User: A phenylalanine sits on a helix of my target, amid a patch of greasy side chains. The target is an SRPBCC family protein from Bacteroidales, and I have a 90-residue helical minibinder against it.

Target: MLNNELKIVSRIAKLHTPSTAIYRMISDFSFIDKINPPDDRVKIVGCDSDMCKIAIEGGGEFTMVIEERKENELVKFSSDSGSSFDFKLWIQLKEKVAYETYLRITLHATMNPLMKMVAQKPLTNFVETMVDKLEQRFSVNSSTYDSNYEA

Starting binder: DEEEFLDIVRSLKFFRIFLFLALMLYAIDDPDDDVISDIIDYIIELRRALRRLKRARSRRSRRRQIRRILRLMRRYSRRLDRALRRARRR

Folding the sequences together gives this model.
């Protein structure tokens, strides 16, 4: 029986980097605030450490918030749509031994069965690609990893 | 029926998921510019399709518009999938 929830749990990636390096990048919206979107129909209207407002020409505005942080272990993002939940995305980190951090990303959304049928694959691809690119960015073997990551 | 219609209208909010993920991915690893532009095109086309669905007055017309929306979503899903596979191969 189909329900109105979609949950995507990524593969677990093993990164050869301290969890602090990853956490510093993702734990506030500065990494989003820095980008210049390549399409002028999208604007990052404003961010602070806990909130980021994004505007789409013809599509309105929406706000993302960081709902929960656990230092070096978790950052949880959620959409702010009043009293109704649209989606949450969280990144979990566990540094089991020094410089070996396990990373997993989970997406949880409210979505009817028809939407799940068409969204499952592309959302899974997004989440797995994000894991791939974080792994690539923080990889010791192929990395131009910057230990002085800009905050 | 009416609940299905309301759920589809709510789906506009889910393109915000795709856009947020695309912006995060862009911030992590400067991907092909097409991903963000494809998502914006899709949001605009989906809004147009939802307006047509809201105006539909018969069950047959509603079913036709829902099928069109599903085809639109599958088309953009394939485009996004191709773009993401290119990004992974880098």
């Amino acid at each position: 029986m189909l329900n109105n929830e979609l949950k995507i749990v990524s593969r677990i990636a093993k990164l050869h980097t301290p969890s602090t390096a990853i956490y510093r990048m993702i734990s506030d919206f500065s990494f989003i605030d820095k980008i210049n979107p390549p399409d002028d129909r999208v604007k990052i209207v404003g961010c602070d450490s806990d909130m980021c407002k994004i505007a789409i020409e013809g599509g309105g505005e929406f706000t993302m918030v960081i709902e929960e942080r656990k230092e070096n272990e978790l950052v949880k993002f959620s959409s702010d749509s009043g009293s109704s939940f649209d989606f949450k995305l969280w990144i979990q980190l566990k540094e089991k031994v020094a410089y070996e951090t396990y990373l997993r990303i989970t997406l949880h959304a409210t979505m009817n069965p028809l939407m799940k049928m068409v969204a499952q694959k592309p959302l899974t691809n997004f989440v797995e690609t994000m894991v791939d690119k974080l792994e690539q960015r923080f990889s010791v073997n192929s990395s131009t990893y910057d230990s002085n990551y800009e905050a | 029926d009416e609940e299905e219609f309301l759920d589809i209208v709510r789906s506009l909010k889910f393109f915000r998921i795709f856009l947020f993920l695309a912006l995060m991915l862009y911030a992590i690893d400067d991907p092909d510019d097409d991903v963000i532009s494809d998502i914006i095109d899709y949001i605009i086309e989906l809004r147009r399709a939802l307006r047509r669905l809201k105006r539909a007055r018969s069950r047959r017309s509603r079913r036709r518009q829902i099928r069109r929306i599903l085809r639109l979503m599958r088309r953009y899903s394939r485009r996004l999938d191709r773009a993401l596979r290119r990004a992974r191969r880098r």

Expert: That is the target's Phe126, which the binder's Phe18, Leu21, Ala22 and Leu84 all touch. The binder's first helix supplies most of the nonpolar contacts, flanked by the second and third. Every structure and outcome here is a computed prediction, unchecked by experiment. Substituted residues belong to the binder, and their contact partners to the target.

User: Arg16 touches Phe62, Tyr26 touches Ile35 and Pro38, and Leu84 lies against Asn125, Phe126 and Thr129. Are Arg16 to Asn, Tyr26 to Val and Leu84 to Met worth pursuing together?

Expert: Not for binding, which is predicted to be about unchanged. Each replacement keeps the same partners, suggesting some tolerance of shape. The starting design remains the current lead.

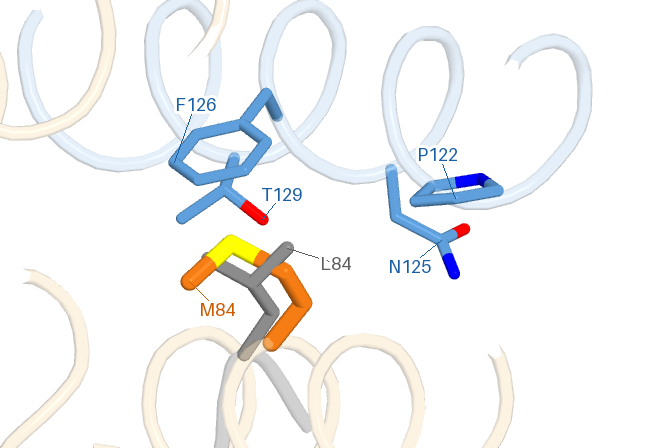
Leu84 to Met near Asn125, Phe126 and Thr129, with the old side chain gray, the new one orange and target residues blue. These views use one predicted model apiece and draw its polar contacts as dashes; a bond that most other predictions lack is treated as absent in the text.

User: Would one anticipate a drop in predicted binding from Arg16 to Lys, beside Phe62, plus Ser77 to Thr, beside Pro122?

Expert: No, comparable binding is predicted. Lys16 also reaches Ile56 and Thr77 adds Val118, while the binder's Ile17 and Leu21 lose some packing. Both substitutions are conservative, which may explain the tie.

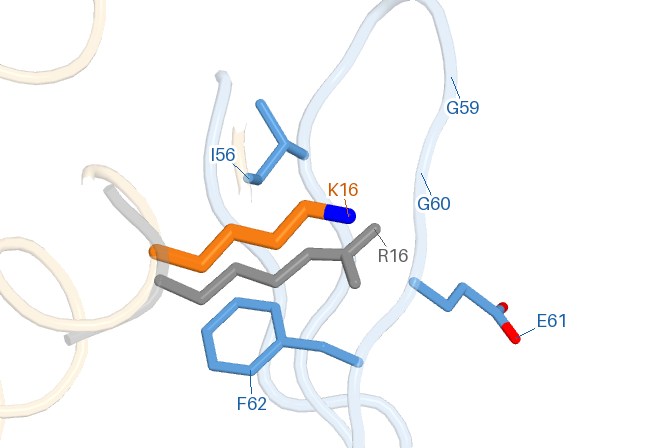
Arg16 to Lys, with the target's Ile56 and Phe62.

User: Phe20 nestles among Phe29, Met64, Phe77 and Phe87, while Leu80 grazes Phe126. Does Phe20 to Asp with Leu80 to Met improve predicted binding, or is it a liability?

Expert: Neither; it is predicted to be neutral. Asp20 keeps only Met64 and Phe87, Met80 still grazes Phe126, and the binder's Arg16 gains a hydrogen bond to the Thr63 backbone. The ring at position 20 seems dispensable despite its greasy surroundings.

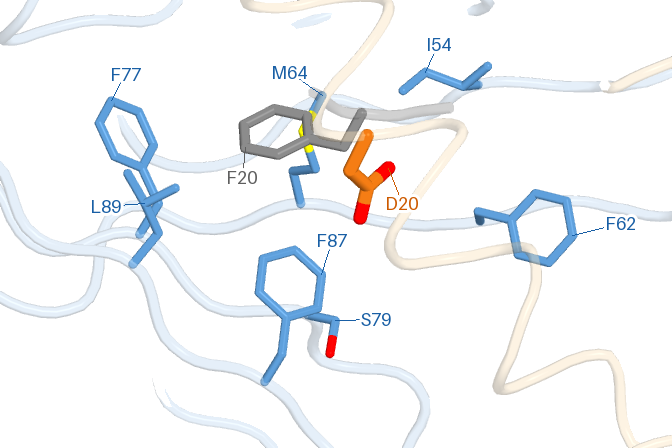
Phe20 to Asp, with the target's Met64, Phe77 and Phe87.

User: Met24 contacts Phe31, Phe77, Leu89 and Met130. How does Met24 to Phe look, along with Leu84 to Gln on the Phe126 helix?

Expert: Poor; predicted binding deteriorates. Phe24 keeps those partners and adds Ile91, but Gln84 retains only Phe126. A rigid ring may fit less well than flexible methionine, or position 84 may miss its nonpolar side chain.

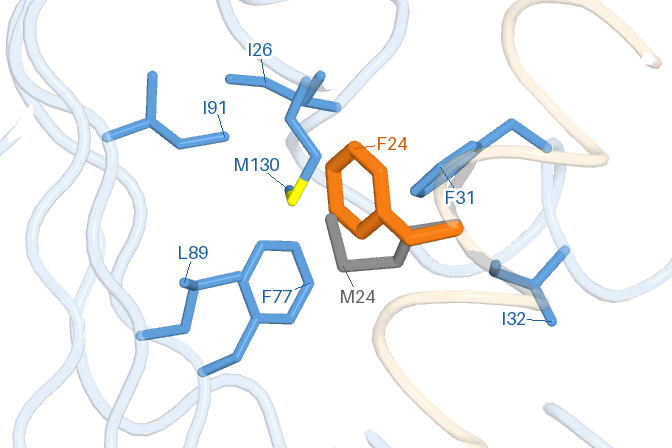
Met24 to Phe, with the target's Phe31, Phe77, Leu89, Ile91 and Met130.

User: Glu4 brushes Asn112, Phe14 rests on Met111, and Leu70 skims Leu114 and Val118. Is a design with Glu4 to Gln, Phe14 to Lys and Leu70 to Tyr worth pursuing?

Expert: Not for binding; the prediction is about level. Gln4 has no lasting partner and Tyr70 meets Leu114. Lys14 keeps Met111, forms a salt bridge with Asp86 and hydrogen-bonds to the Thr110 backbone. These polar contacts may merely repay the cost of shedding water.

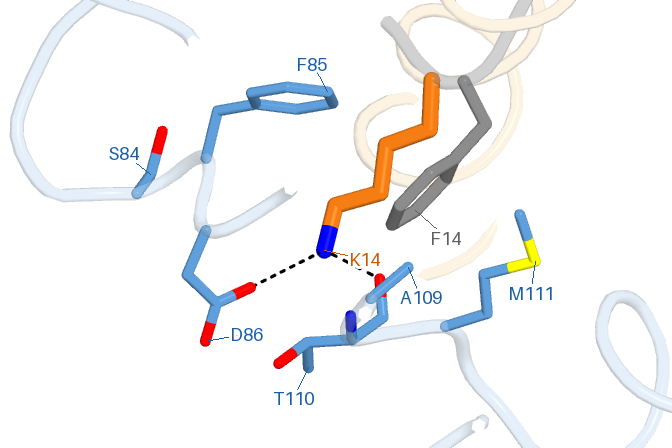
Phe14 to Lys, with the target's Asp86, Thr110 and Met111.

User: Leu23 sits against Ile35, Pro37 and Ile54, and Arg88 touches Thr129 and pairs with Asp132. Would Leu23 to Phe and Arg88 to Ile, with Arg16 to Gln beside Phe62, be expected to bind less well?

Expert: Yes, weaker binding is expected. Gln16 keeps Phe62 and Phe23 adds the target's Val42 and Ile44, but Ile88 cannot make the salt bridge. That loss or crowding by the ring could be responsible.

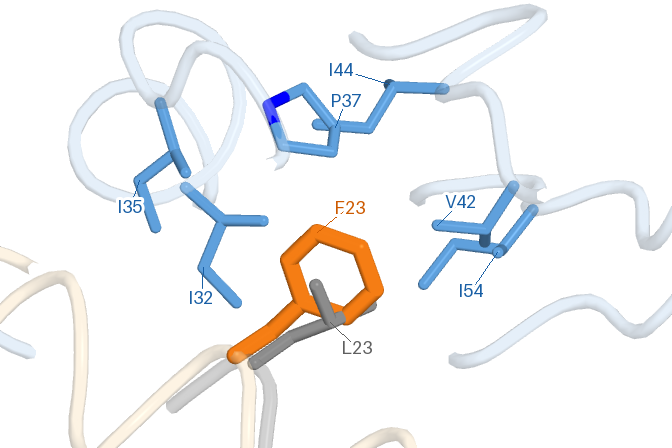
Leu23 to Phe, with the target's Ile35, Pro37, Val42, Ile44 and Ile54.

User: Consider Phe20 to Arg, in the cluster around Met64 and Phe87, with Ser37 to Gly, where serine hydrogen-bonds to Asp39. Improvement or liability?

Expert: It improves predicted binding, and this design becomes the current lead. Arg20 lies along Phe62, Met64, Ser79 and Phe87 and hydrogen-bonds to the Thr63 backbone, while Gly37 only skims Asp39 and Arg41. Arginine's long stem may preserve packing as its tip finds a polar partner, though the glycine could also contribute.

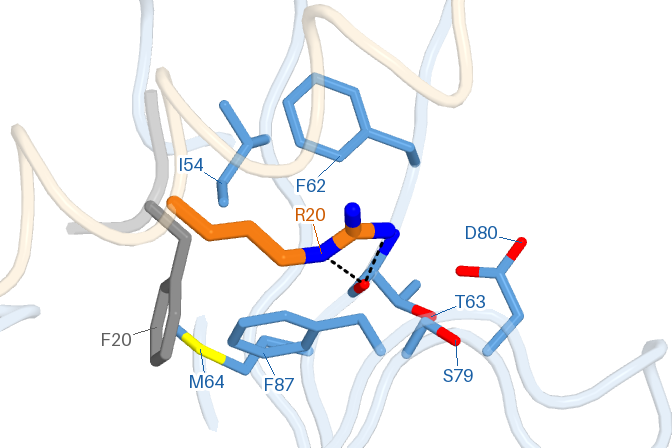
Phe20 to Arg, with the target's Phe62, Thr63, Met64, Ser79 and Phe87.

User: In this lead, Phe14 touches Met111, Met115 and Ala119; Leu19 touches Val42, Ile56 and Phe62; and Leu21 touches Phe87, Leu107 and Phe126. How do Phe14 to Ile, Leu19 to Arg and Leu21 to Ile look?

Expert: Very poor; predicted binding falls sharply. The binder shifts, Ile14 moves to Asp86 and Ala109, Ile21 trades Leu107 for Met64, and Arg19 has no stable contact. Putting a charge at a greasy patch is a plausible cause.

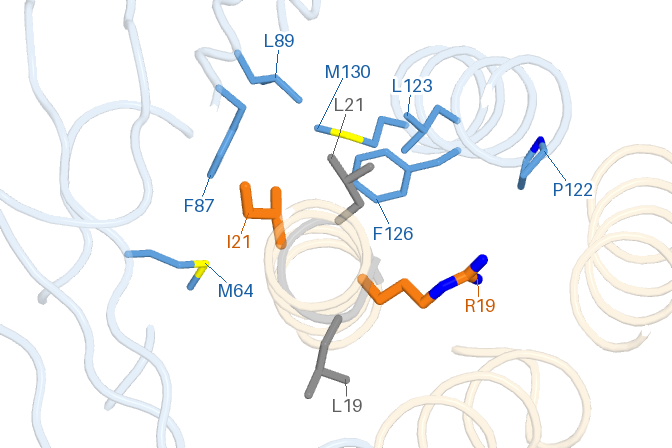
Leu21 to Ile and Leu19 to Arg, with the target's Met64, Phe87 and Phe126.

User: Leu23 now also touches Val42, Leu84 lies on Pro122, Asn125 and Phe126, and Arg88 still pairs with Asp132. Are Leu23 to His, Leu84 to Ile and Arg88 to Glu worth pursuing?

Expert: No, the design is predicted to bind far worse, and it has no reliable placement on the target. Contacts cannot be read, but histidine is polar for that pocket and glutamate could repel Asp132.

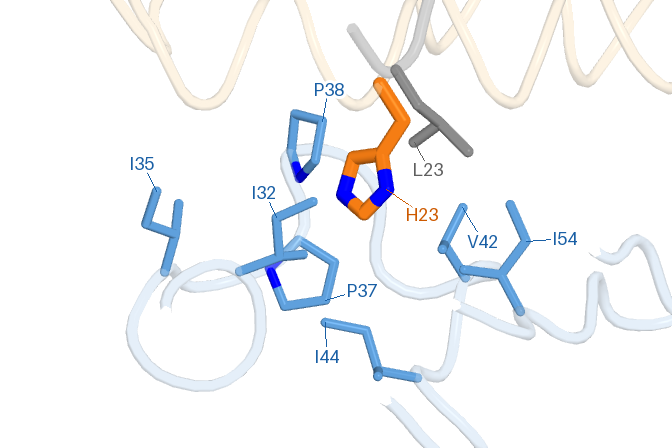
Leu23 to His, with the target's Ile35, Pro37, Val42 and Ile54.

User: Ile40 leans on Arg41 and Val42, and Arg47 just reaches Gly58 and Gly59. Would one anticipate a drop in predicted binding from Ile40 to Thr with Arg47 to Tyr?

Expert: Yes, weaker binding is predicted. Thr40 keeps its partners and adds Asp39, and Tyr47 hydrogen-bonds to the Gly59 backbone. These contacts don't explain the decline, although the binder's Ile8 does lose Asn112 and Met115.

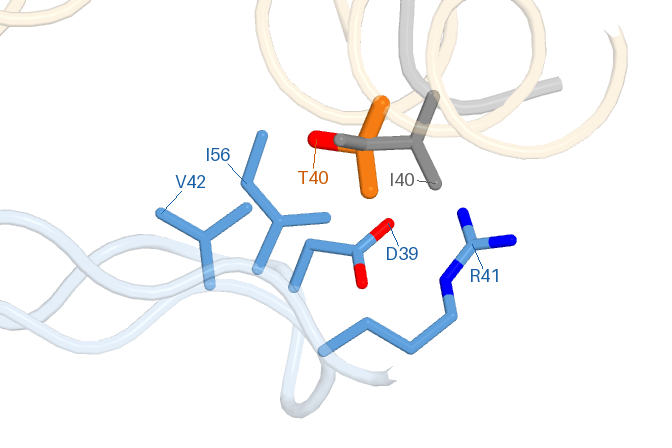
Ile40 to Thr, with the target's Asp39, Arg41 and Val42.

User: Leu12 has no regular partner, Ala27 faces Phe31, Ile32 and Ile35, and Arg90 grazes Lys133 and Gln136. Do Leu12 to Ala, Ala27 to Phe and Arg90 to Glu help or hurt?

Expert: Together they are a large predicted liability. Contacts at positions 12 and 90 are unchanged, while Phe27 loses Ile35 despite its size. The space may be too tight for a ring.

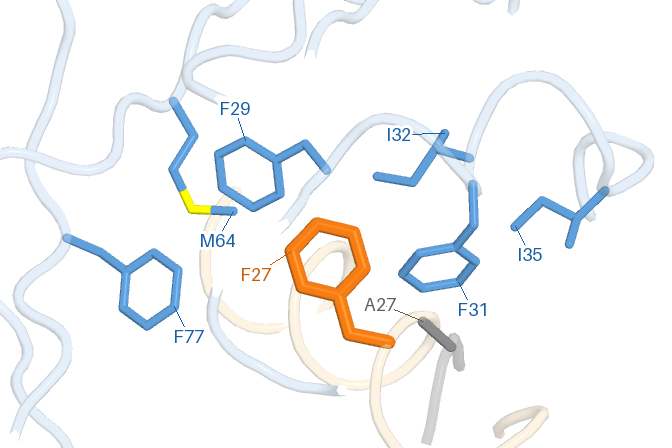
Ala27 to Phe, with the target's Phe31, Ile32 and Ile35.

User: Leu21 sits among Phe87, Leu107 and Phe126, Asp41 forms a salt bridge with the target's Arg41, and Leu80 brushes Pro122. How do Leu21 to Ala, Asp41 to Glu and Leu80 to Lys look?

Expert: Very poor; predicted binding is much weaker, with no trustworthy docked arrangement. Alanine may leave a central cavity, and since the isoleucine design also fares badly, leucine's shape may matter here. The other substitutions could share the blame.

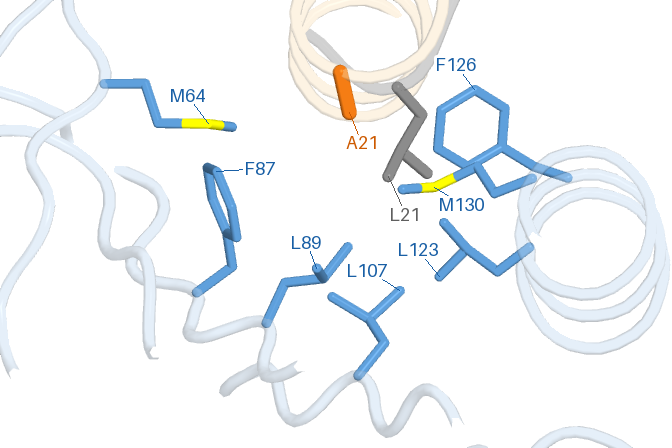
Leu21 to Ala, with the target's Phe87, Leu107 and Phe126.

User: Ser77 hydrogen-bonds to the Val118 backbone, and Asp81 touches Lys121 and hydrogen-bonds to Asn125. Are Ser77 to Asn and Asp81 to Glu worth pursuing with Leu23 to Lys, in the Ile35 pocket?

Expert: No, predicted binding is far worse. Asn77 keeps its hydrogen bond, but Glu81 only skims its partners. Lys23 contacts Ile32 and Ile54, giving up Ile35, Pro37 and Val42. Designs with Phe, His or Lys here all decline, suggesting a preference for a medium aliphatic side chain.

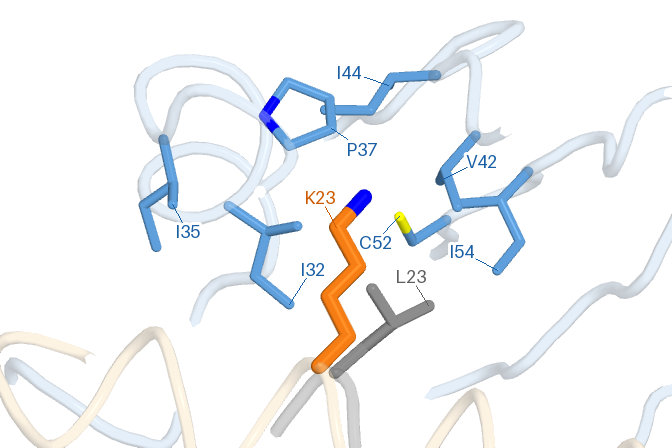
Leu23 to Lys, with the target's Ile32, Ile35, Val42 and Ile54.

User: Phe5 touches Met115, Phe14 lies by Met111, Met115 and Ala119, and Phe18 spans Ala119, Pro122, Leu123 and Phe126. Would Phe5 to Leu, Phe14 to Leu and Phe18 to Lys be expected to weaken binding?

Expert: Yes, much weaker binding is expected. Leu5 loses steady contact, Leu14 exchanges Met111 for Leu123, and Lys18 keeps only Leu123 and Phe126. A charge against that nonpolar helix face is probably costly.

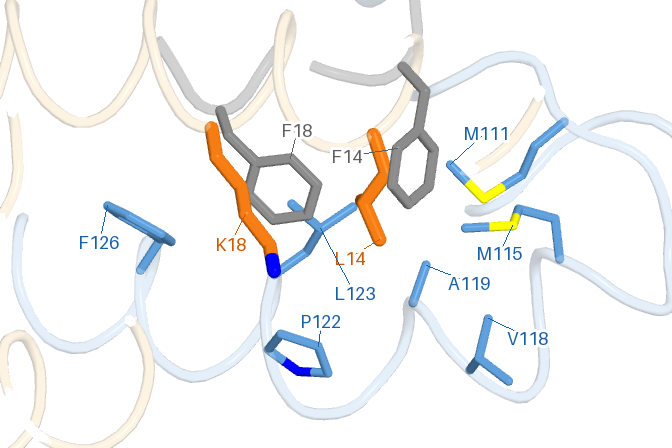
Phe14 to Leu and Phe18 to Lys, with the target's Met115, Ala119, Leu123 and Phe126.

User: Arg16 rests on Phe62, and Leu19 on Val42, Ile56 and Phe62. Is Arg16 to His with Leu19 to Glu an improvement or a liability?

Expert: It is predicted to be a severe liability. His16 keeps Phe62, while Glu19 loses Val42. Position 16 tolerates Asn and Lys, whereas designs with either charge at 19 drop steeply, so Glu19 is the likelier cause.

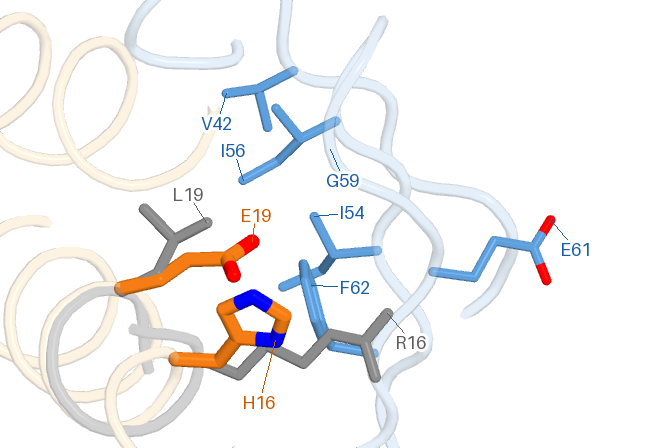
Leu19 to Glu and Arg16 to His, with the target's Val42, Ile56 and Phe62.

User: Phe14 contacts Met111, Met115 and Ala119, Ile17 contacts Phe87, and Asp81 meets Lys121 and Asn125. How do Phe14 to Ala, Ile17 to Glu and Asp81 to Val look?

Expert: Promising: predicted binding improves, making this the current lead. The binder shifts, with Ala14 against Phe85, Glu17 along Phe62 and Phe87, and Val81 on Lys121, Pro122 and Asn125. A small residue at 14 may let the first helix settle differently, and valine may suit the proline's nonpolar ring, but no substitution can be credited alone.

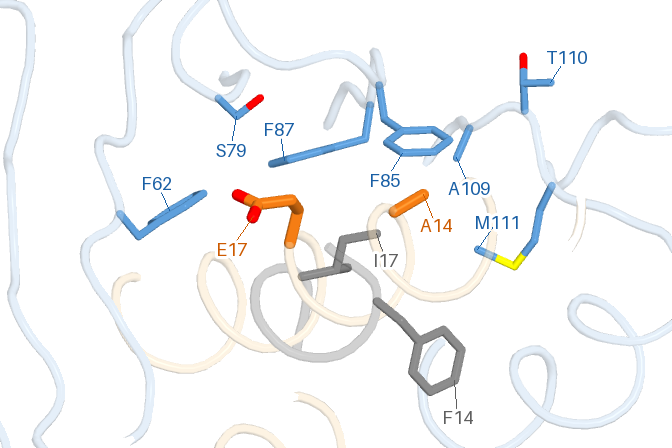
Ile17 to Glu and Phe14 to Ala, with the target's Phe62, Phe85 and Phe87.

User: Now Leu12 touches Met115, Phe18 sits among Phe87, Leu107, Ala109 and Leu123, and the binder's Ile44 meets Gly58. Are Leu12 to Trp, Phe18 to Tyr and Ile44 to Glu worth pursuing?

Expert: No, far weaker binding is predicted, and the binder finds no dependable position. Tyrosine's hydroxyl may be unwelcome in that nonpolar pocket, though tryptophan's bulk or the added charge could also matter.

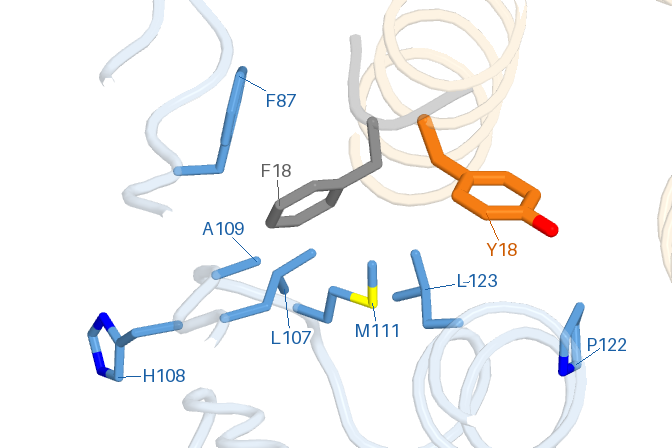
Phe18 to Tyr, with the target's Phe87, Leu107, Ala109 and Leu123.

User: Which design is best overall?

Expert: The one combining Phe20 to Arg, Ser37 to Gly, Phe14 to Ala, Ile17 to Glu and Asp81 to Val. It is predicted to bind far better than the start, with a confidently modelled interface.

Final binder: DEEEFLDIVRSLKAFREFLRLALMLYAIDDPDDDVIGDIIDYIIELRRALRRLKRARSRRSRRRQIRRILRLMRRYSRRLVRALRRARRR

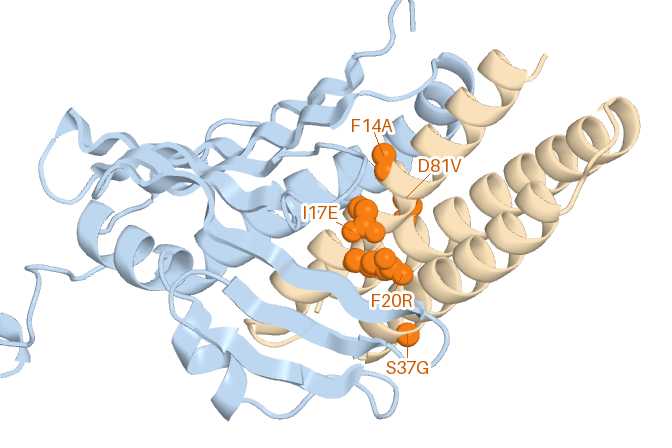
The final complex, with the target pale blue, the binder pale orange and side chains that differ from the start as orange spheres.

User: So what does this target want from a binder?

Expert: The predictions favor a nonpolar first-helix core: phenylalanine at 18 and leucine at 21 against the target's Phe87 and Leu107, leucine at 23 and methionine at 24. Around it they favor alanine at 14 and 27, glutamate at 17, and arginine at 20, which in the final pose hydrogen-bonds to the Gly59 backbone.

On the flanking helices, they favor glycine at 37, isoleucine at 40, valine at 81 and leucine or methionine at 84, with the binder's Asp41 and Arg88 paired to the target's Arg41 and Asp132.

They disfavor charge at 18, 19 or 23, rings at 23, 24 or 27, and shrinking 21. Because substitutions come in groups, each preference is an inference, and extra contacts alone do not reliably improve predicted binding.